# Binder substitutions against a DUF1499 protein

The target is a DUF1499 domain-containing protein from Bacillaceae.

Target sequence: MGIIQKAKLYLGNHTETKENHFDEKLRTRYYKAMKDKVIAEIEGVINQRQGYEIARVEEDRGEVIVKVKKGKKKLIVFTVIMVRPNKTAVDISVDTDTVLFTDFGHSRHVIYGIYEDLDKRLTFIGSGLGDELIKY

Starting binder: NNLDPFDLEEQSKLQDEFSSFYDRYVKRYGEDSDVDAAIEEFLEDVARNADDDLSEDELIVKIMQAAIAAKRYGRRVRLLRRQ

Predicted structure:
């Protein structure tokens, strides 16, 4: 097995959101808020989680980087881009430091939980390719 | 040495390298080029140009760092295109 193939095996539990994800709960979410407000609420959600540490906030790039040290080590990266005034996209990725081929859906459920908590703190306005999906 | 795939300083260096690599990739293959394909080619380039002194484990971790860094950049690029 080559070196790149081994590295990909170790990252095989990588999970990320995207606009057209087949899992509707893993589609990019949009909130009616400015970028700085969204970043502040992400920090609030993370600060309530035991074992979660905000390692870096890079507001210029629209990134919040979180390390989880409780249980299996994880890196969680939020990508926060205001696509229009008061319309901010949030993507989330989770990488685990494990040799297992599967994390039994753990990374997906981490994302589900974070988005559920963000929806309580911000006004959700759409997901995915989504402005049309929310018109009702 | 560096066996932490989540080392943020190394990821930042690799993200800057990928940014330059991707600029050249787009110039060669066009603006429609697939960022995921560019990431794959970048990982091969990282492996090819890695320091001969690295152990196998250190090289694996460096490629993991590069993949995470490049994917972070790619997500940002995709969302910025929606502005």
């Amino acid at each position: 097995m080559g070196i790149i193939q081994k590295a990909k095996l170790y990252l095989g539990n990588h999970t990320e959101t995207k606009e057209n994800h087949f899992d509707e709960k893993l589609r990019t979410r949009y909130y009616k808020a400015m970028k700085d407000k969204v970043i502040a609420e992400i920090e609030g959600v993370i600060n309530q989680r035991q074992g979660y540490e905000i390692a870096r906030v890079e507001e210029d790039r629209g990134e919040v980087i979180v390390k989880v040290k409780k249980g299996k080590k994880k890196l969680i990266v939020f990508t926060v881009i205001m696509v229009r005034p008061n319309k901010t996209a949030v993507d989330i990725s989770v990488d685990t430091d494990t040799v297992l081929f599967t994390d039994f859906g753990h990374s997906r459920h981490v994302i589900y939980g974070i988005y559920e908590d963000l929806d309580k703190r911000l006004t959700f306005i759409g997901s995915g390719l989504g402005d049309e999906l929310i018109k009702y | 040495n560096n066996l932490d795939p989540f080392d943020l300083e190394e990821q930042s260096k690799l993200q800057d390298e990928f940014s330059s690599f991707y600029d050249r990739y787009v110039k060669r293959y066009g603006e429609d080029s697939d960022v995921d394909a560019a990431i794959e080619e970048f990982l091969e380039d990282v492996a090819r140009n890695a320091d001969d002194d690295l152990s196998e484990d250190e090289l694996i971790v460096k490629i993991m760092q590069a993949a995470i860094a490049a994917k972070r950049y790619g997500r940002r690029v995709r969302l910025l295109r929606r502005q």

All structures and outcomes here are computed rather than measured, with each effect judged from the predicted interface.

## The target's N-terminal segment and the binder's opening loop

Design 1. Binder I60, in helix 3, rests against target I3, K6, A7 and Y10. Is I to V at position 60 predicted to weaken binding?

Result: Not weaker; stronger, in fact. The smaller valine keeps the same neighbors, so its contacts do not explain the gain. Elsewhere, binder R78 gains a salt bridge to target E16. This design becomes the baseline.

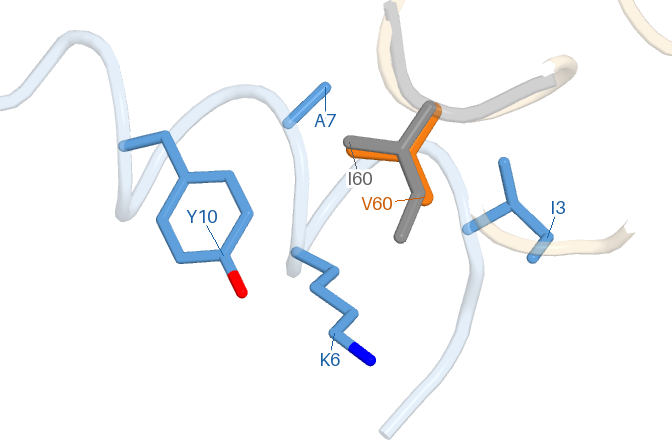
I to V at position 60, with the old side chain gray, the new one orange, and target I3, K6, A7 and Y10 blue. Throughout, dashed lines are the polar contacts of just the one model drawn; the text goes by what most predictions agree on, which may be fewer bonds.

Design 2. Binder F6, in the opening loop, lies against target K74, L75 and D95 to D97, with a backbone hydrogen bond to K67. Binder E56 and L59 touch target I3. Do F to L at position 6, E to L at 56 and L to Q at 59 strengthen predicted binding?

Result: No, it appears weaker. Both helix substitutions still reach target I3, but leucine at 6 loses the K67 bond and the T96 contact. It may fill this site less well than a ring.

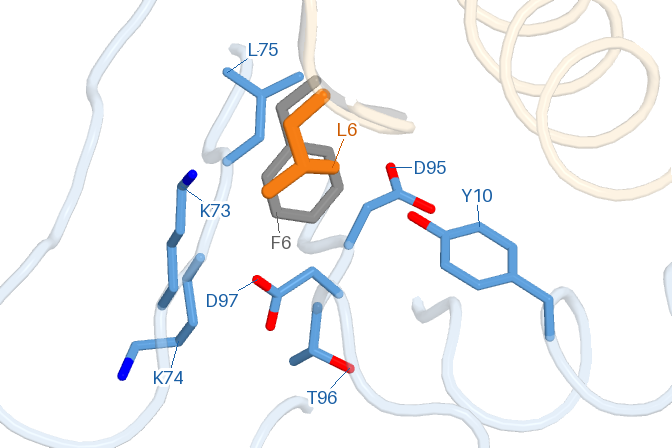
F to L at position 6, near target K74, L75 and D95 to D97.

## Helix 3 and the target's strands

Design 3. Binder E44 touches target I4, L79 sits among target T79, I81, A89 and D91, and L80 meets target I81. Which way does predicted binding move with E to Q at position 44, L to N at 79 and L to V at 80?

Result: Sharply downward. Glutamine only grazes target I4, asparagine keeps just I81, and valine makes no lasting contact. Lost hydrophobic cover on the strands is a likely cause.

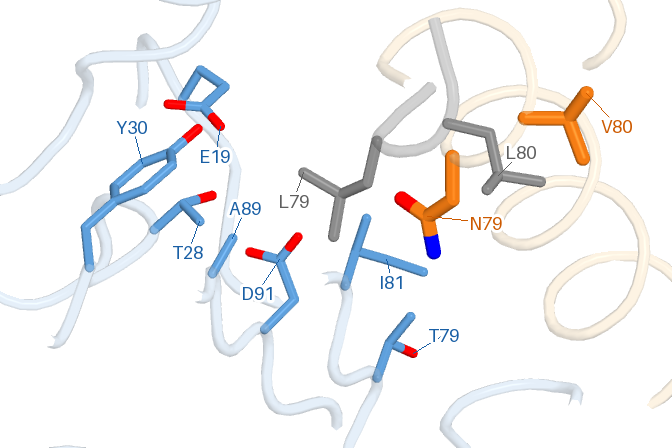
L to N at position 79 and L to V at 80, near target T79, I81, A89 and D91.

Design 4. Binder A67 grazes target L11, R72 pairs with target E63 and touches V77, and L79 covers the patch around target I81. What is the impact of A to I at position 67, R to M at 72 and L to Q at 79?

Result: Predicted binding strength falls steeply. Isoleucine adds contacts with target A7 and K8, while methionine gives up the salt bridge. Glutamine hydrogen-bonds to target E19 and D91 but leaves T79 and A89. The new polar bonds may not repay the lost packing and charge pair.

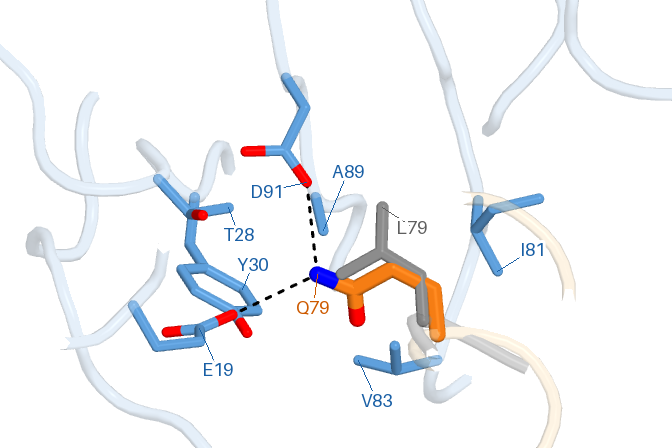
L to Q at position 79, near target E19, I81, A89 and D91.

## Helix 1 and other contact sites

Design 5. Binder Q15, in helix 1, only brushes target R61 and E63. Does Q to R at position 15 make a weaker binder?

Result: Yes, it is predicted to be weaker. Arginine forms a salt bridge with target E63 but also presses against R61, and that repulsion may outweigh the attraction.

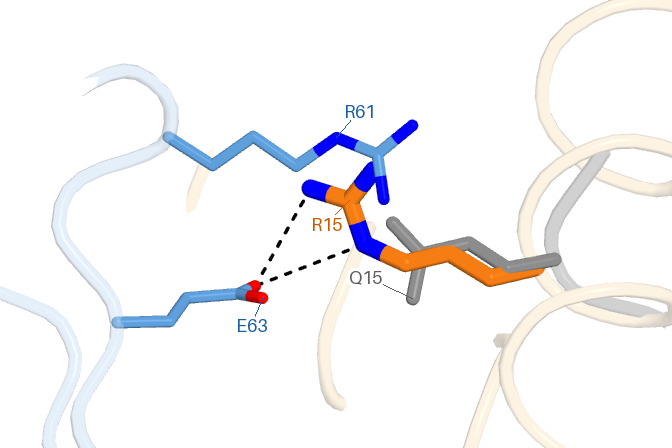
Q to R at position 15, beside target R61 and E63.

Design 6. Binder F6 occupies its site by target L75, L8 lies against target R56, I65 and K67, and I63 touches target I4 and A7. Is binding expected to strengthen with F to Y at position 6, L to V at 8 and I to L at 63?

Result: No, it appears much weaker. Tyrosine hydrogen-bonds to the target backbone at T96 and D97 but loses packing on K74 and D95. Valine no longer reaches target K67, and leucine trades A7 for I3. Thinner packing at 6 and 8 may be responsible.

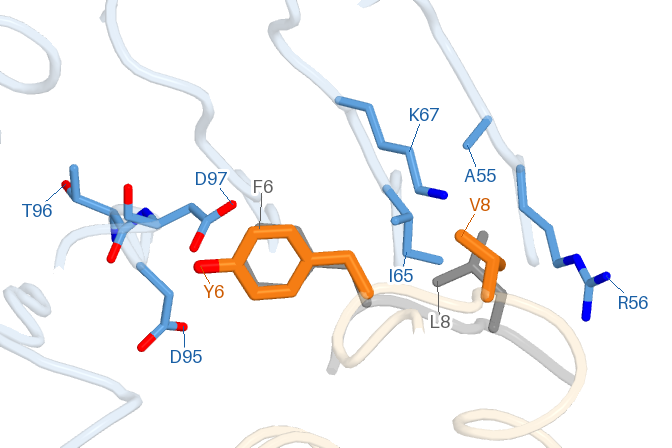
F to Y at position 6 and L to V at 8, near target R56, I65, K67, T96 and D97.

Design 7. Binder Q15 skims target R61 and E63, and I63 touches target I4 and A7. Binder R82, late in helix 3, pairs with target E19 and D131 and touches V83 and I134. In which direction do Q to R at position 15, I to L at 63 and R to L at 82 shift binding?

Result: Upward in the prediction, making this the baseline. Arginine at 15 pairs with target E58, still near R61, and leucine at 63 has no stable contact. Leucine at 82 sheds the salt bridges, nestles against target V83, G130 and I134, and keeps a backbone bond to R84. That largely nonpolar site plausibly suits leucine, though no design tests it alone.

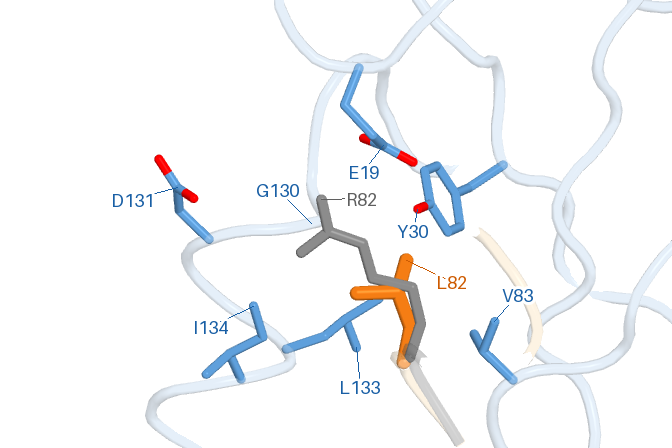
R to L at position 82, near target E19, V83, G130, D131 and I134.

Design 8. Binder F6 now spans target K73 to L75 and D95 to D97, and still bonds to K67. How does F to K at position 6 affect binding?

Result: Predicted strength drops greatly. Lysine retains only target L75, D95 and T96, and the backbone bond disappears. Despite the nearby aspartates, this lysine-lined site seems to want a broad, uncharged ring.

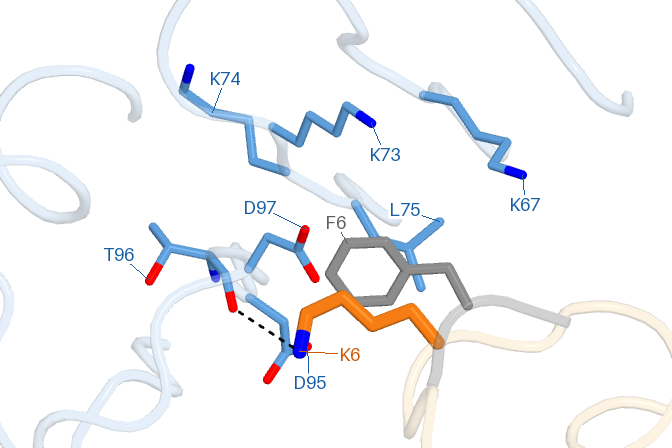
F to K at position 6, among target K67, K73 to L75 and D95 to D97.

## Helices 2 and 3 and the loops

Design 9. Binder D4 and E44 have no persistent target contact in the baseline, while L80 touches target I81. Do D to E at position 4, E to V at 44 and L to A at 80 weaken binding?

Result: Yes, the modelled binding is far weaker. Glutamate and valine only skim target K67 and I4, respectively. Alanine loses target I81, as valine at 80 did, which suggests that this position needs leucine's reach.

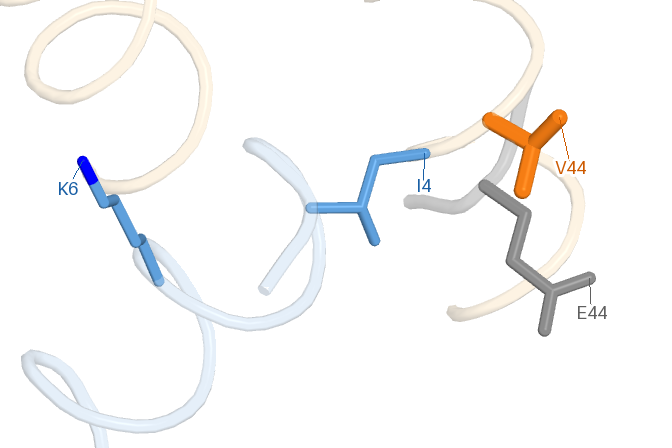
E to V at position 44, near target I4 and K6.

Design 10. Binder L63, in helix 3, makes no regular contact with the target. Does L to D at position 63 give stronger predicted binding?

Result: No, it appears far weaker. The complex cannot be placed with confidence, so its contacts offer no explanation. A charge here might disturb the packing of the binder's own helices.

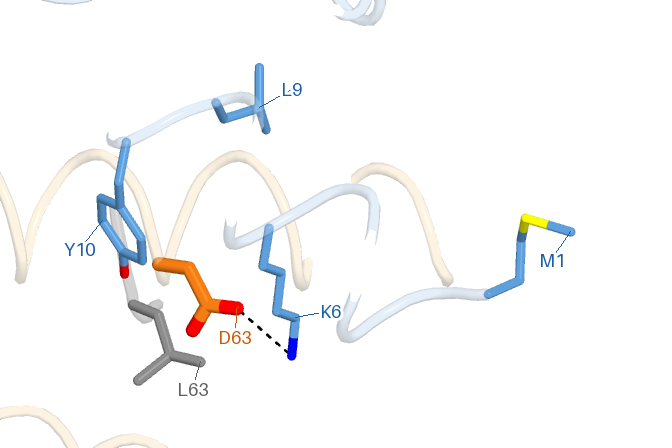
L to D at position 63, with target M1, K6, L9 and Y10.

Design 11. Binder R15 pairs with target E58 beside R61, R76 bonds to the backbone of target R61, and L79 covers the target I81 patch. Where does binding go with R to V at position 15, R to L at 76 and L to A at 79?

Result: Far downward, by prediction. Valine loses the salt bridge, leucine touches target E63 without the backbone bond, and alanine keeps only I81. Alanine is probably too small for the patch, although the other losses may contribute.

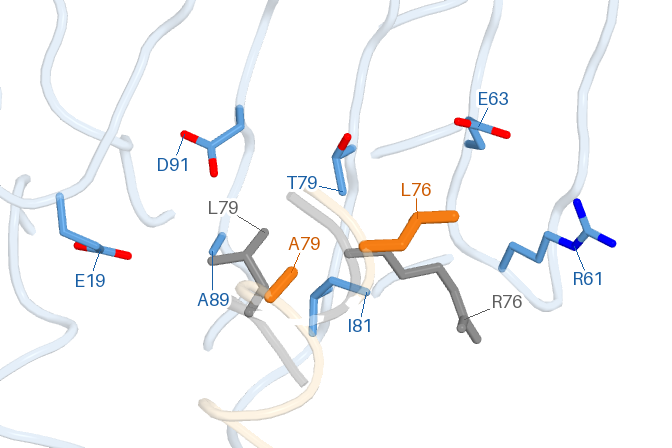
L to A at position 79 and R to L at 76, near target R61, E63, I81 and A89.

Design 12. Binder S55 sits in a loop with no lasting target contact. What effect does S to D at position 55 have?

Result: Predicted binding is essentially unaffected, and the baseline stays. Aspartate also remains clear of the target, which probably explains the tolerance.

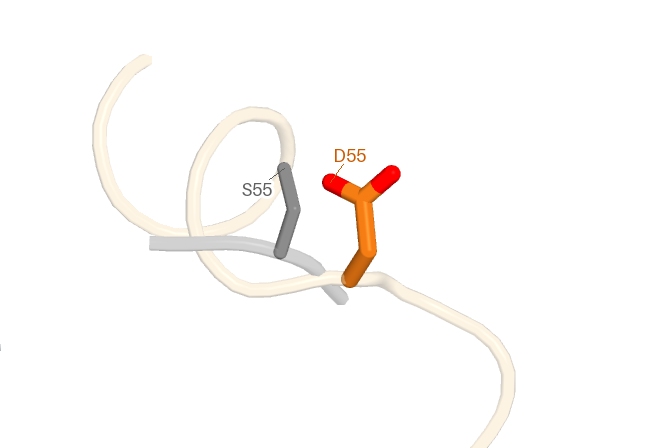
S to D at position 55, with no target residue close enough to draw.

## The binder's end loops and helices

Design 13. Binder P5 rests on target D97, while E40 and L43, in helix 2, have no firm contacts. Is binding weaker with P to T at position 5, E to Q at 40 and L to E at 43?

Result: Yes, weaker binding is predicted. Threonine hardly reaches target D97, and the helix substitutions make only glancing contacts around K8. Losing proline may loosen the loop that carries binder F6.

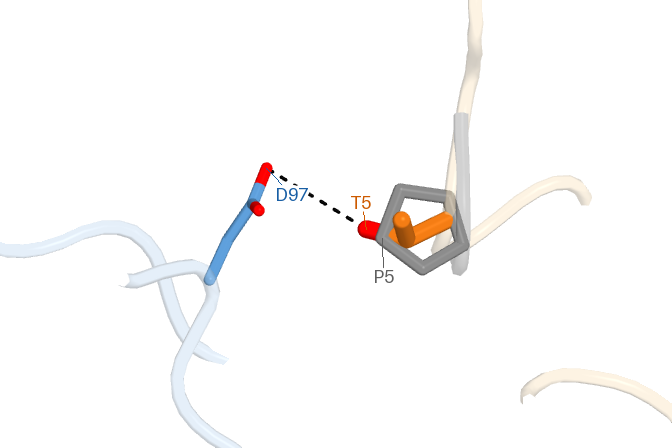
P to T at position 5, beside target D97.

Design 14. Binder P5 touches target D97. Does P to G at position 5, on its own, strengthen binding?

Result: No, the computed binding is weaker. Glycine loses the contact, supporting the idea that proline's ring supplies both packing and stiffness.

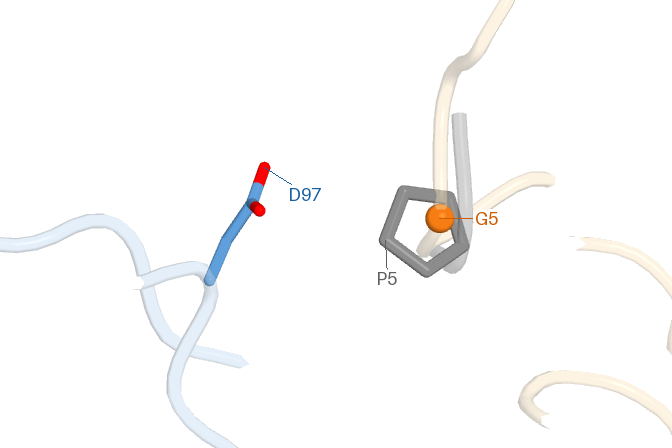
P to G at position 5, beside target D97.

Design 15. Binder R15 lies by target E58 and R61, and L79 covers the target I81 patch. Terminal Q83 touches target I81 and V83 and bonds to the M82 backbone. Which way do R to D at position 15, L to R at 79 and Q to W at 83 move binding?

Result: Predicted binding deteriorates greatly. Aspartate pairs with target R61, and arginine with E19 and D91, but tryptophan loses glutamine's contacts and only grazes I134. The new salt bridges apparently cannot replace the fit of leucine and glutamine.

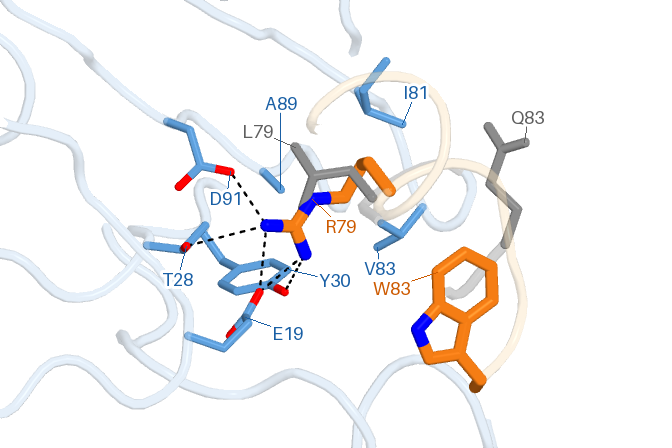
L to R at position 79 and Q to W at 83, near target E19, I81, V83 and D91.

Design 16. Binder S12 and L59 have no steady target contacts, and R15 pairs with target E58 while crowding R61. What is the impact of S to D at position 12, R to L at 15 and L to R at 59?

Result: Predicted binding strength increases, and this design becomes the baseline. Aspartate forms a salt bridge with target R56, while leucine and arginine make no sustained contact. The new charge pair and relief of the repulsion with target R61 could both help.

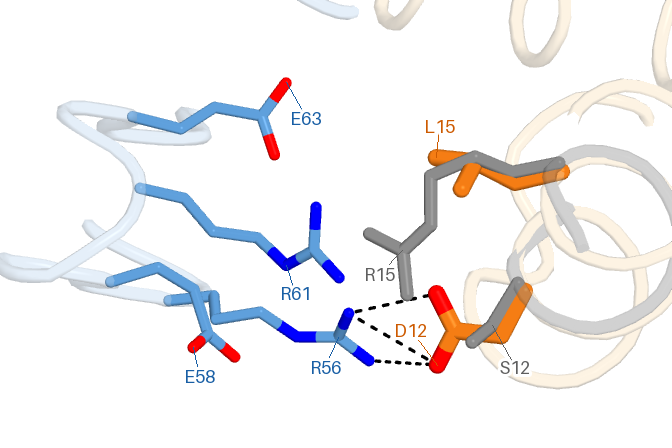
S to D at position 12 and R to L at 15, near target R56, E58, R61 and E63.

## What the predictions favor

Design 16 is the best overall and is predicted to bind far better than the start. It carries D12, L15, R59, V60, L63 and L82.

Final binder: NNLDPFDLEEQDKLLDEFSSFYDRYVKRYGEDSDVDAAIEEFLEDVARNADDDLSEDERVVKLMQAAIAAKRYGRRVRLLRLQ

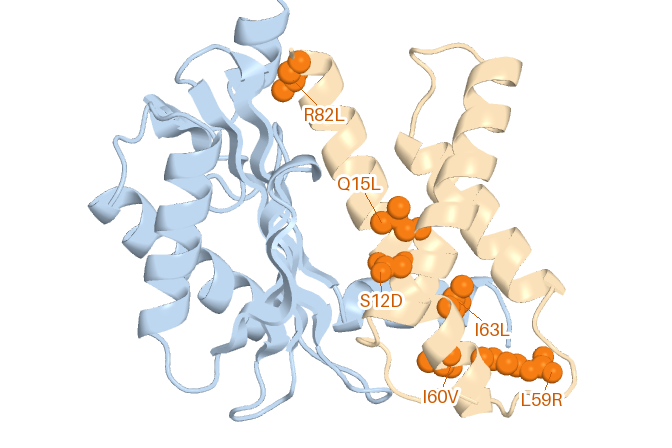
The final complex, with the target pale blue, the binder pale orange and side chains that differ from the start as orange spheres.

In the binder's opening loop, the predictions favor proline at 5 and phenylalanine at 6, both supported by single substitutions. In helix 1 they favor leucine at 8 and, more tentatively, aspartate at 12 facing target R56 and an uncharged residue at 15.

In helix 3 they favor leucines at 79 and 80 over target I81, and at 82 beside V83 and I134, followed by glutamine at 83. Every design that replaces L79 or L80 fares much worse, though always with other substitutions present. Binder arginines supply polar contacts: R72 to target E63, R75 and R78 to E16, and R76 to the R61 backbone.

The predictions argue against lysine at 6, aspartate at 63, glycine at 5, and shrinking the leucines at 79 and 80. Trading packing at 79 for hydrogen bonds or salt bridges also looks unpromising.